# Mutational analysis of a minibinder against a Tachylectin 2 domain-containing protein

The target is the Tachylectin 2 domain-containing protein of Kitasatospora aureofaciens.

Target sequence: MRGARDRGRVALYTGAGDGWTQVRGATDRVFTSRTTLYATDLTTGDIEQYDRGRGTWTRIGGPGATFAATDDHLYGVSPDHSGVFEYTGANGAWTEIGGPVAP

Starting binder: MKKLELFVFVEEIEKDGETEYYADVYLIDGDEIIPGTRVRAELVNGELRLDLSKIRDQDGNPIVFPLN

The two are predicted to dock like this:
Amino acid sequence: MRGARDRGRVALYTGAGDGWTQVRGATDRVFTSRTTLYATDLTTGDIEQYDRGRGTWTRIGGPGATFAATDDHLYGVSPDHSGVFEYTGANGAWTEIGGPVAP
Amino acid sequence: MKKLELFVFVEEIEKDGETEYYADVYLIDGDEIIPGTRVRAELVNGELRLDLSKIRDQDGNPIVFPLN
Repeated sequence: MRGARDRGRVALYTGAGDGWTQVRGATDRVFTSRTTLYATDLTTGDIEQYDRGRGTWTRIGGPGATFAATDDHLYGVSPDHSGVFEYTGANGAWTEIGGPVAP
Repeated sequence: MKKLELFVFVEEIEKDGETEYYADVYLIDGDEIIPGTRVRAELVNGELRLDLSKIRDQDGNPIVFPLN
């Protein structure tokens, strides 16, 4: 059993036949809230948000130990597990909502 | 006017020395993201291929094409 994802990408349907246009390469994971699509970059680990109006991805943070989305919020744990953060929804700004994660 | 969009997260997964592709399907209806199903996908001459008729929404209903 090989349990690892090797590569990921995000593609948008063109509206014709079985036509797809890649809109993001090198994607590790995708997360969704009710209205917002997020993805982590496979190479850098950065978390990005899809801007539907522009058709582009905007970096909203660096790597985290983990990320999770609810209907209304995106959360991340810092890479060293020193804090838990909630994305504010704007400008790549995060609010610390908890301290170190217990071993 | 609402704009319907359909996108996929396509994963490459290696099983038993073979490369397989799977697509997690998402429909955007207005400002709401509606997750669909995971379907098998393929790359043919570098182009993504999947069977649109197998795509279902969360309730198990087919997606009507063309999207508009």

All structures and binding effects described here are predicted by computation, not measured.

## The first strand and its partners

Step 1 mutates the binder with E11→Q and E14→A, and ranks far worse than the starting design, which remains the reference. Both glutamates lie on the first strand, where E11 forms a salt bridge with target R5 and E14 with target R2. The neutral replacements only graze the target, suggesting that charge pairing helps hold this arginine-rich segment.

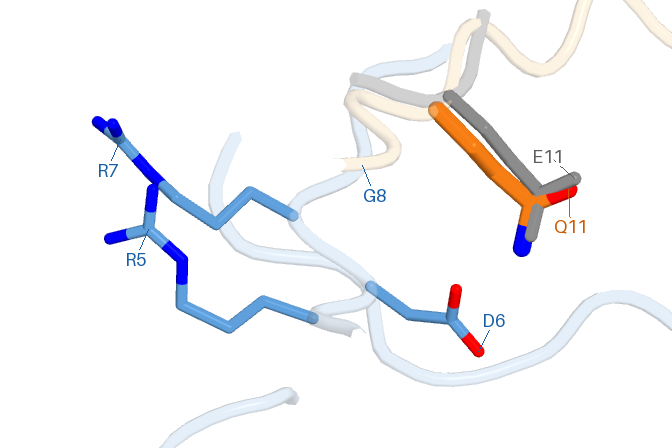
E11→Q near target R5 and R7, with the old side chain gray, the new one orange and target residues blue. In every panel, a dashed line is a polar contact in that particular model; the text goes by what most predictions agree on, which may be fewer bonds.

In step 2, F9→N with E12→Q is expected to reduce affinity greatly. In the reference, binder F9 rests against target G8, T27 and V30, while binder E12 pairs with target R7. The variant cannot be placed reliably, so blaming the lost ring or charge is only an inference.

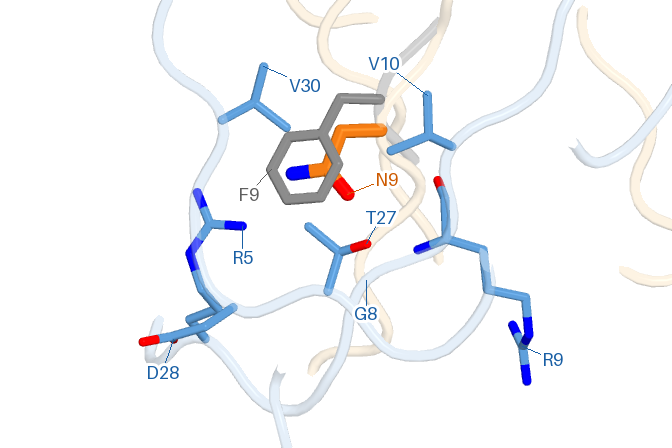
F9→N beside target G8, T27 and V30.

Step 3, F7→Y with L50→I, outperforms the starting design in silico and becomes the reference. The tyrosine keeps the packing against target L12 and L37, adds V23 and Y50, and hydrogen-bonds to the last, plausibly suiting a hydrophobic site with a polar edge. On the fourth strand, the isoleucine stays against target W20 but loses a backbone hydrogen bond to target D18. Neither mutation is tested alone.

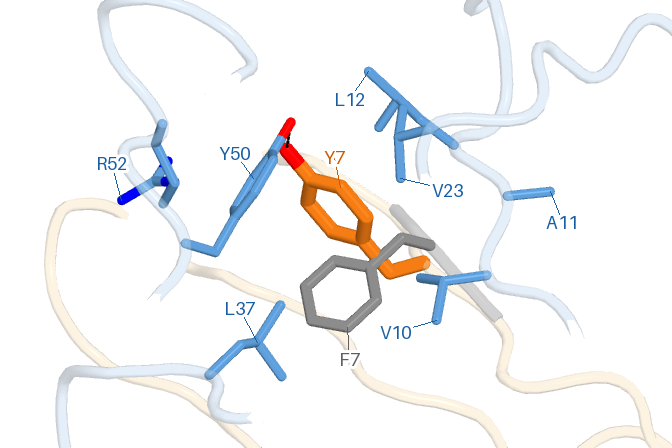
F7→Y among target L12, V23, L37 and Y50.

Step 4 combines V10→L, E32→Y and F65→V; it ranks about level and is not retained. The leucine adds packing against target R9, the tyrosine reaches target T35, and the valine still meets target Y13. Extra contact thus brings no clear net benefit.

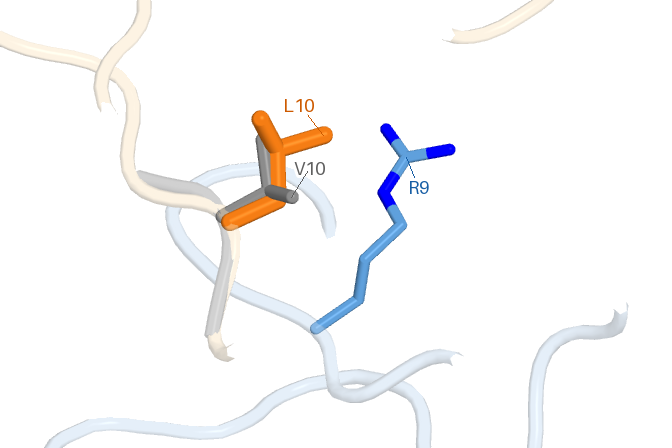
V10→L beside target R9.

With F9→W, I28→F and I33→L, step 5 is inferior by the score. Both larger rings touch more of the target, but the loop leucine gives up packing against target R34 through L37, and binder E12 loses its backbone hydrogen bond to target R7. The added bulk may disturb the surrounding fit.

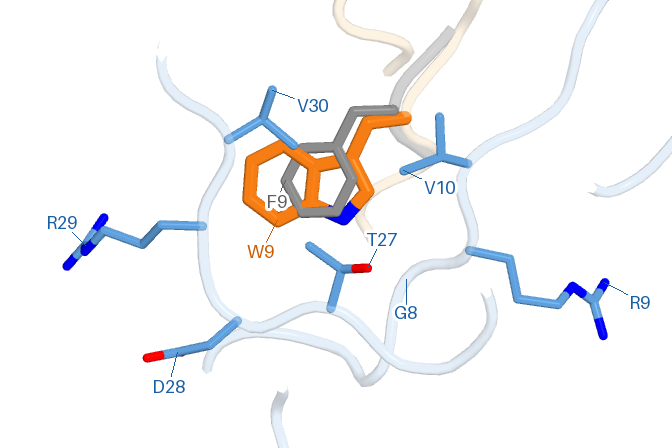
F9→W against target G8, V10, T27 and V30.

Step 6, V8→A with R49→K, ranks worse. The alanine keeps its backbone hydrogen bond to target A11 but no longer packs against that residue, and binder Y26 parts from target L37. A new salt bridge from the lysine to target D18 apparently does not compensate.

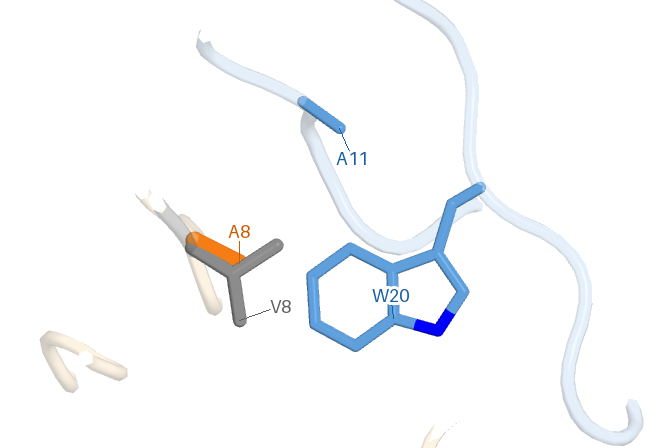
V8→A near target A11 and W20.

Y7→W and F65→Y, in step 7, underperform heavily in silico, leaving no trustworthy model of the complex. Tryptophan is bulkier than tyrosine and lacks a hydroxyl to offer target Y50, which may matter, although the loop mutation beside target Y13 could also contribute.

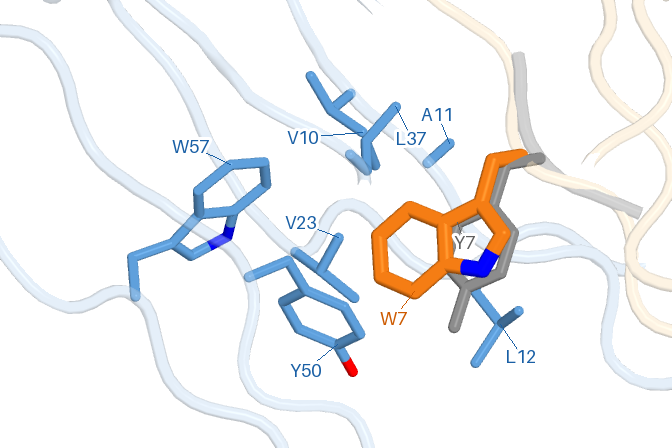
Y7→W with target L12, V23, L37 and Y50.

Step 8 introduces E11→Q, E32→Q and L67→P, and is expected to reduce affinity. The salt bridge to target R5 disappears, as in step 1, and the proline abandons the leucine's contact with target Y13. Since binder Q32 still lies against target R34, the other two mutations seem likelier causes.

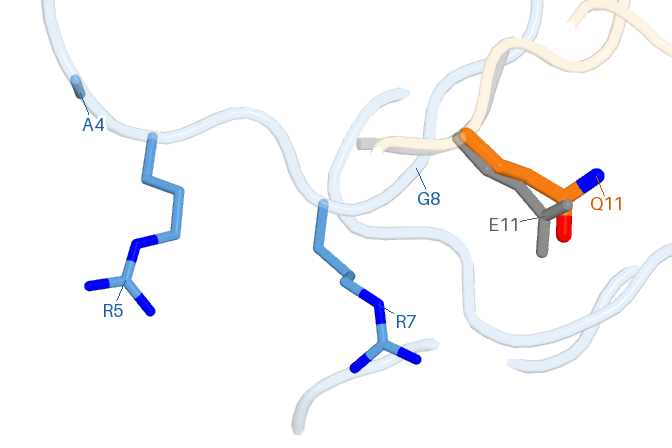
E11→Q near target A4, R5 and R7.

## The surface around target L37 and R52

Step 9, comprising Y7→A, E14→N and I28→F, ranks far worse. Alanine is too short to reach target V23 or Y50 and only brushes target L12 and L37. Binder position 14 has no stable contact to lose, and binder F28 still meets target R52, so the vacated tyrosine site is the most plausible explanation.

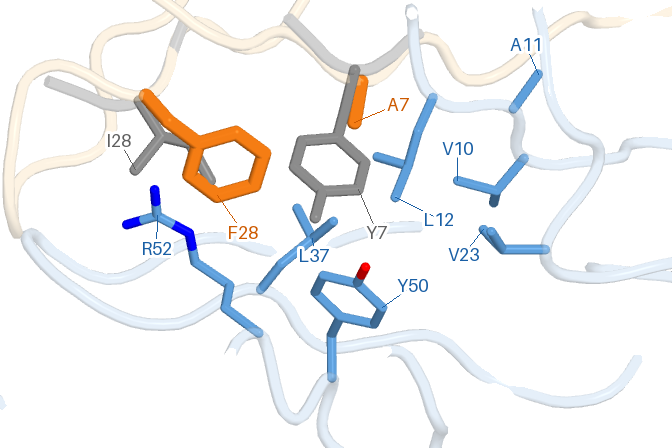
Y7→A and I28→F with target L12, L37, Y50 and R52.

In step 10, Y7→L, Y26→E and L52→M are markedly inferior by the score, and the binding arrangement is uncertain. In the reference, binder Y26 covers target V30, T32 and L37 from the second strand, and binder L52 touches target Y13. A carboxylate on the largely nonpolar patch under Y26 could be costly, as could losing the ring at position 7.

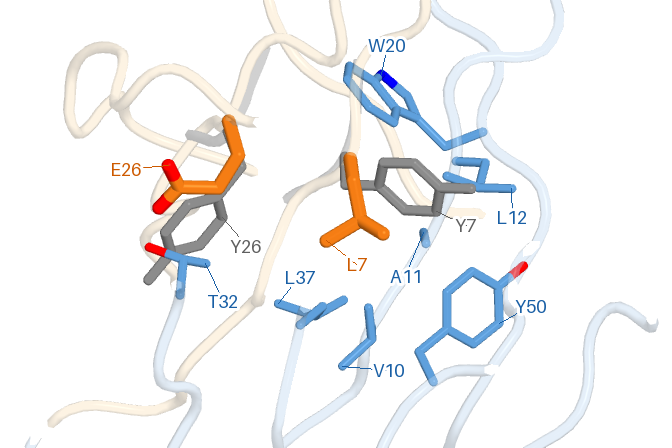
Y7→L and Y26→E with target L12, T32, L37 and Y50.

Step 11 makes I13→V and I28→V, which are expected to reduce affinity sharply. Binder I13 hardly engages the target to begin with, and binder V28 preserves the contact with target R52. Elsewhere, binder L6 and L48 leave target W20, but the contacts do not readily explain so large an effect.

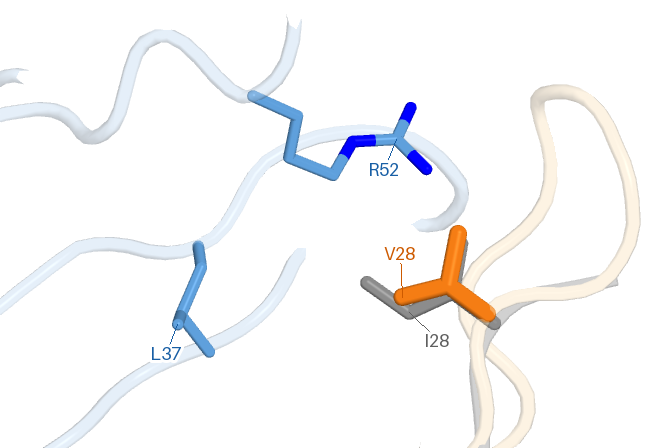
I28→V beside target L37 and R52.

## The patches at target V30 and W20

F9→H with E32→Q, step 12, ranks far worse. The histidine hydrogen-bonds to the backbone of target G8 and T27 but loses packing against target R9 and R29, while the glutamine remains on target R34. The backbone bond between binder E12 and target R7 also goes. Polar bonds seem a poor exchange for the fit of phenylalanine.

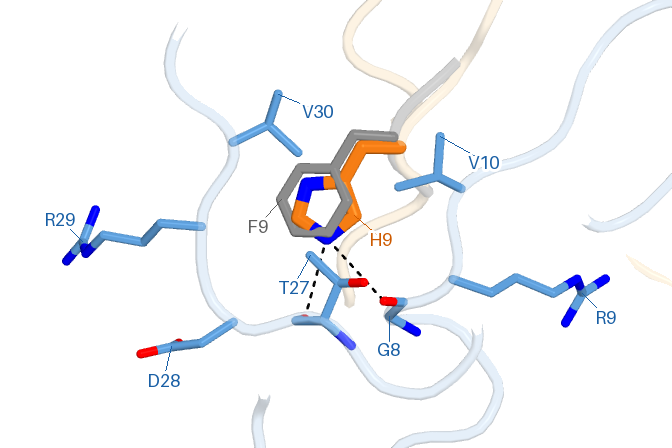
F9→H among target G8, T27, R29 and V30.

Step 13 joins V8→L, F9→Y and L48→M, and underperforms severely in silico. Binder V8 and L48 both touch target W20 in the reference, so longer side chains might crowd its indole. With no dependable structure, that possibility cannot be separated from the change at position 9.

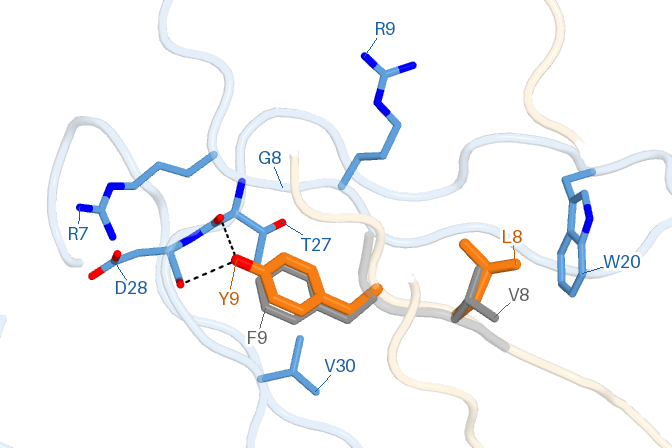
F9→Y and V8→L with target G8, W20, T27 and V30.

Step 14, L48→F with L67→V, is far inferior by the score and again yields no reliable placement. The phenylalanine may be too bulky beside target W20, or the valine too short for target Y13.

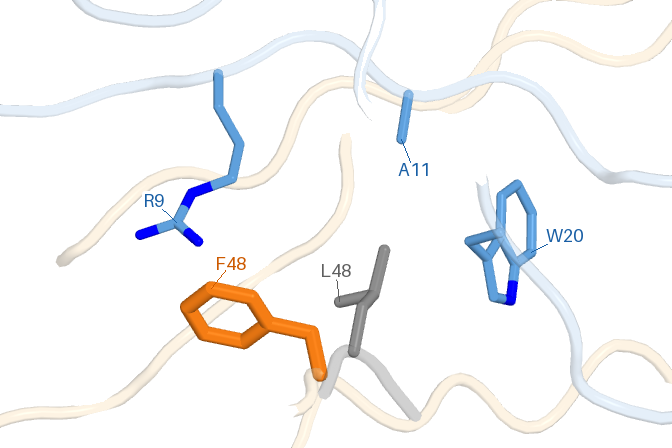
L48→F near target R9, A11 and W20, with the variant overlaid on the reference pose.

In step 15, V8→A, V44→I and V64→K are expected to enhance affinity, and all three pass into the new reference. The alanine retains its backbone bond to target A11 and its contact with target W20; the other two residues have no lasting target partner. Binder V10, R49 and L52 gain contacts with target R9, D18 and W20, respectively. Because V8→A also appears in the worse-ranked step 6, the gain cannot be assigned to it and may reflect an indirect adjustment of the binder.

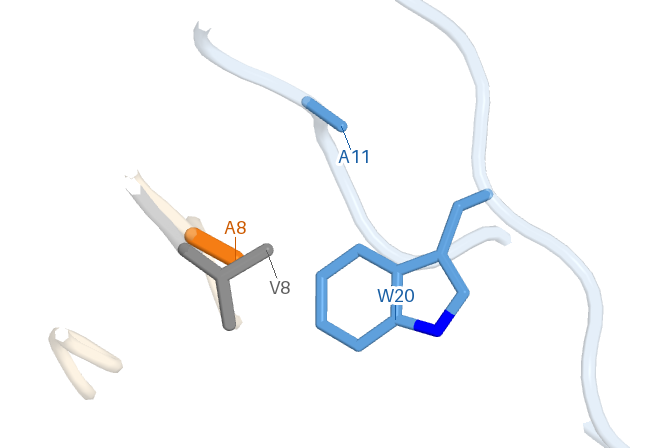
V8→A beside target A11 and W20.

## The interface rim and the aromatic sites

Step 16 pairs E14→D with L67→H and ranks worse. Either acid at position 14 only skims the target. Binder L67, however, packs against target Y13 and G15 and forms a backbone hydrogen bond with the latter. Histidine keeps none of this, suggesting that leucine helps secure the binder's tail.

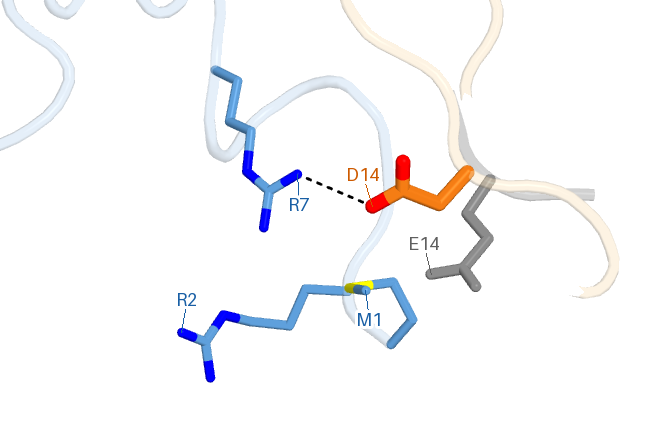
E14→D near target M1, R2 and R7.

For F9→D, E12→F and D31→E, step 17, a large reduction in affinity is expected. Binder D9 holds only target V30, losing target G8, T27 and R29, and binder F12 loses the glutamate's packing against target R7. Position 31 stays marginal, so the first-strand losses probably dominate.

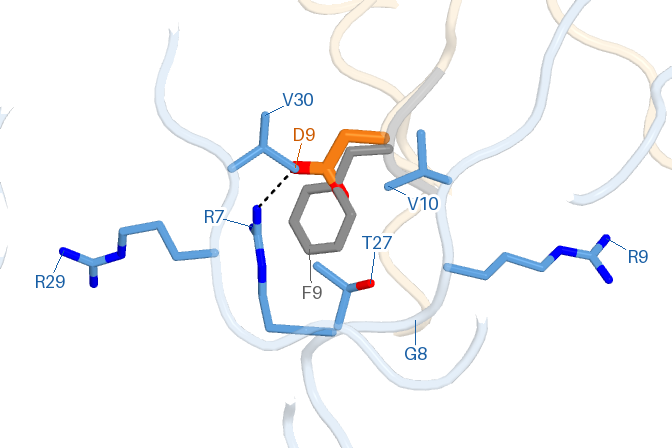
F9→D with target G8, T27, R29 and V30.

Step 18, F9→Y with I33→L, underperforms in silico. The tyrosine adds hydrogen bonds to target R5, T27 and D28 but leaves target R29, while the leucine loses packing against target R34 and T35. As in step 12, new hydrogen bonds here do not secure a better rank, though either mutation could be responsible.

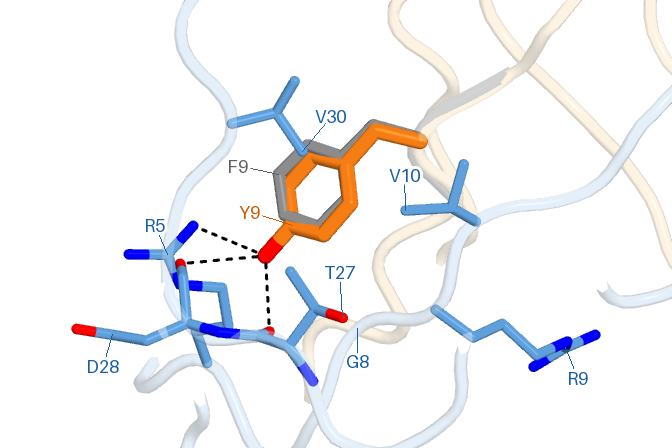
F9→Y near target R5, T27, D28 and V30.

Y7→D and E14→K, in step 19, rank far worse. The aspartate forms a salt bridge with target R52 and the lysine a backbone hydrogen bond with target A4. These apparently cannot replace the tyrosine's contacts with target V23, L37 and Y50.

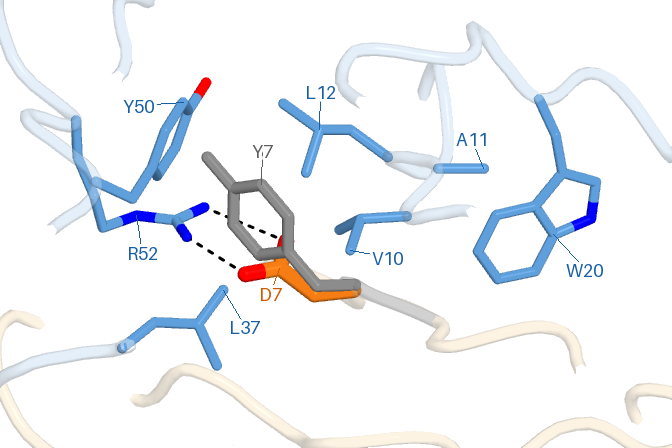
Y7→D among target L12, L37, Y50 and R52.

## The interface as a whole

The best design is that of step 15, which carries F7→Y, V8→A, V44→I, L50→I and V64→K. It ranks far better than the start, and its interface is predicted with confidence.

Final binder: MKKLELYAFVEEIEKDGETEYYADVYLIDGDEIIPGTRVRAELINGELRIDLSKIRDQDGNPIKFPLN

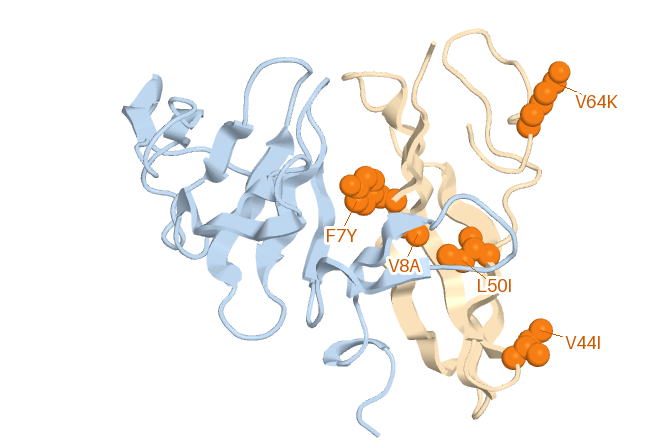
The final complex, with the target pale blue, the binder pale orange and side chains that differ from the start as orange spheres.

The predictions favor a binder strand whose positions 6, 8 and 10 pair through the backbone with target Y13, A11 and R9. Between them, they favor tyrosine at 7, packing against target L12, V23 and L37 and bonding to target Y50, and phenylalanine at 9, against target G8, T27, R29 and V30. Binder Y26 and I33 cover the surface around target T32 and L37, while compact aliphatic residues at 8, 50 and 52 surround target W20. At the rim, binder L67 meets target Y13 and G15, and binder E5 and R49 complement the charges of target R52 and D18.

Because mutations always come in groups, the cautions are inferences. The predictions disfavor shrinking, enlarging or charging the tyrosine at 7, every tested replacement of the phenylalanine at 9, and leucine at 33. They also count against neutralizing the glutamate at 11 and replacing the leucines at 48 and 67. Above all, they favor preserving the fit of the two central aromatic rings over trading it for new polar contacts.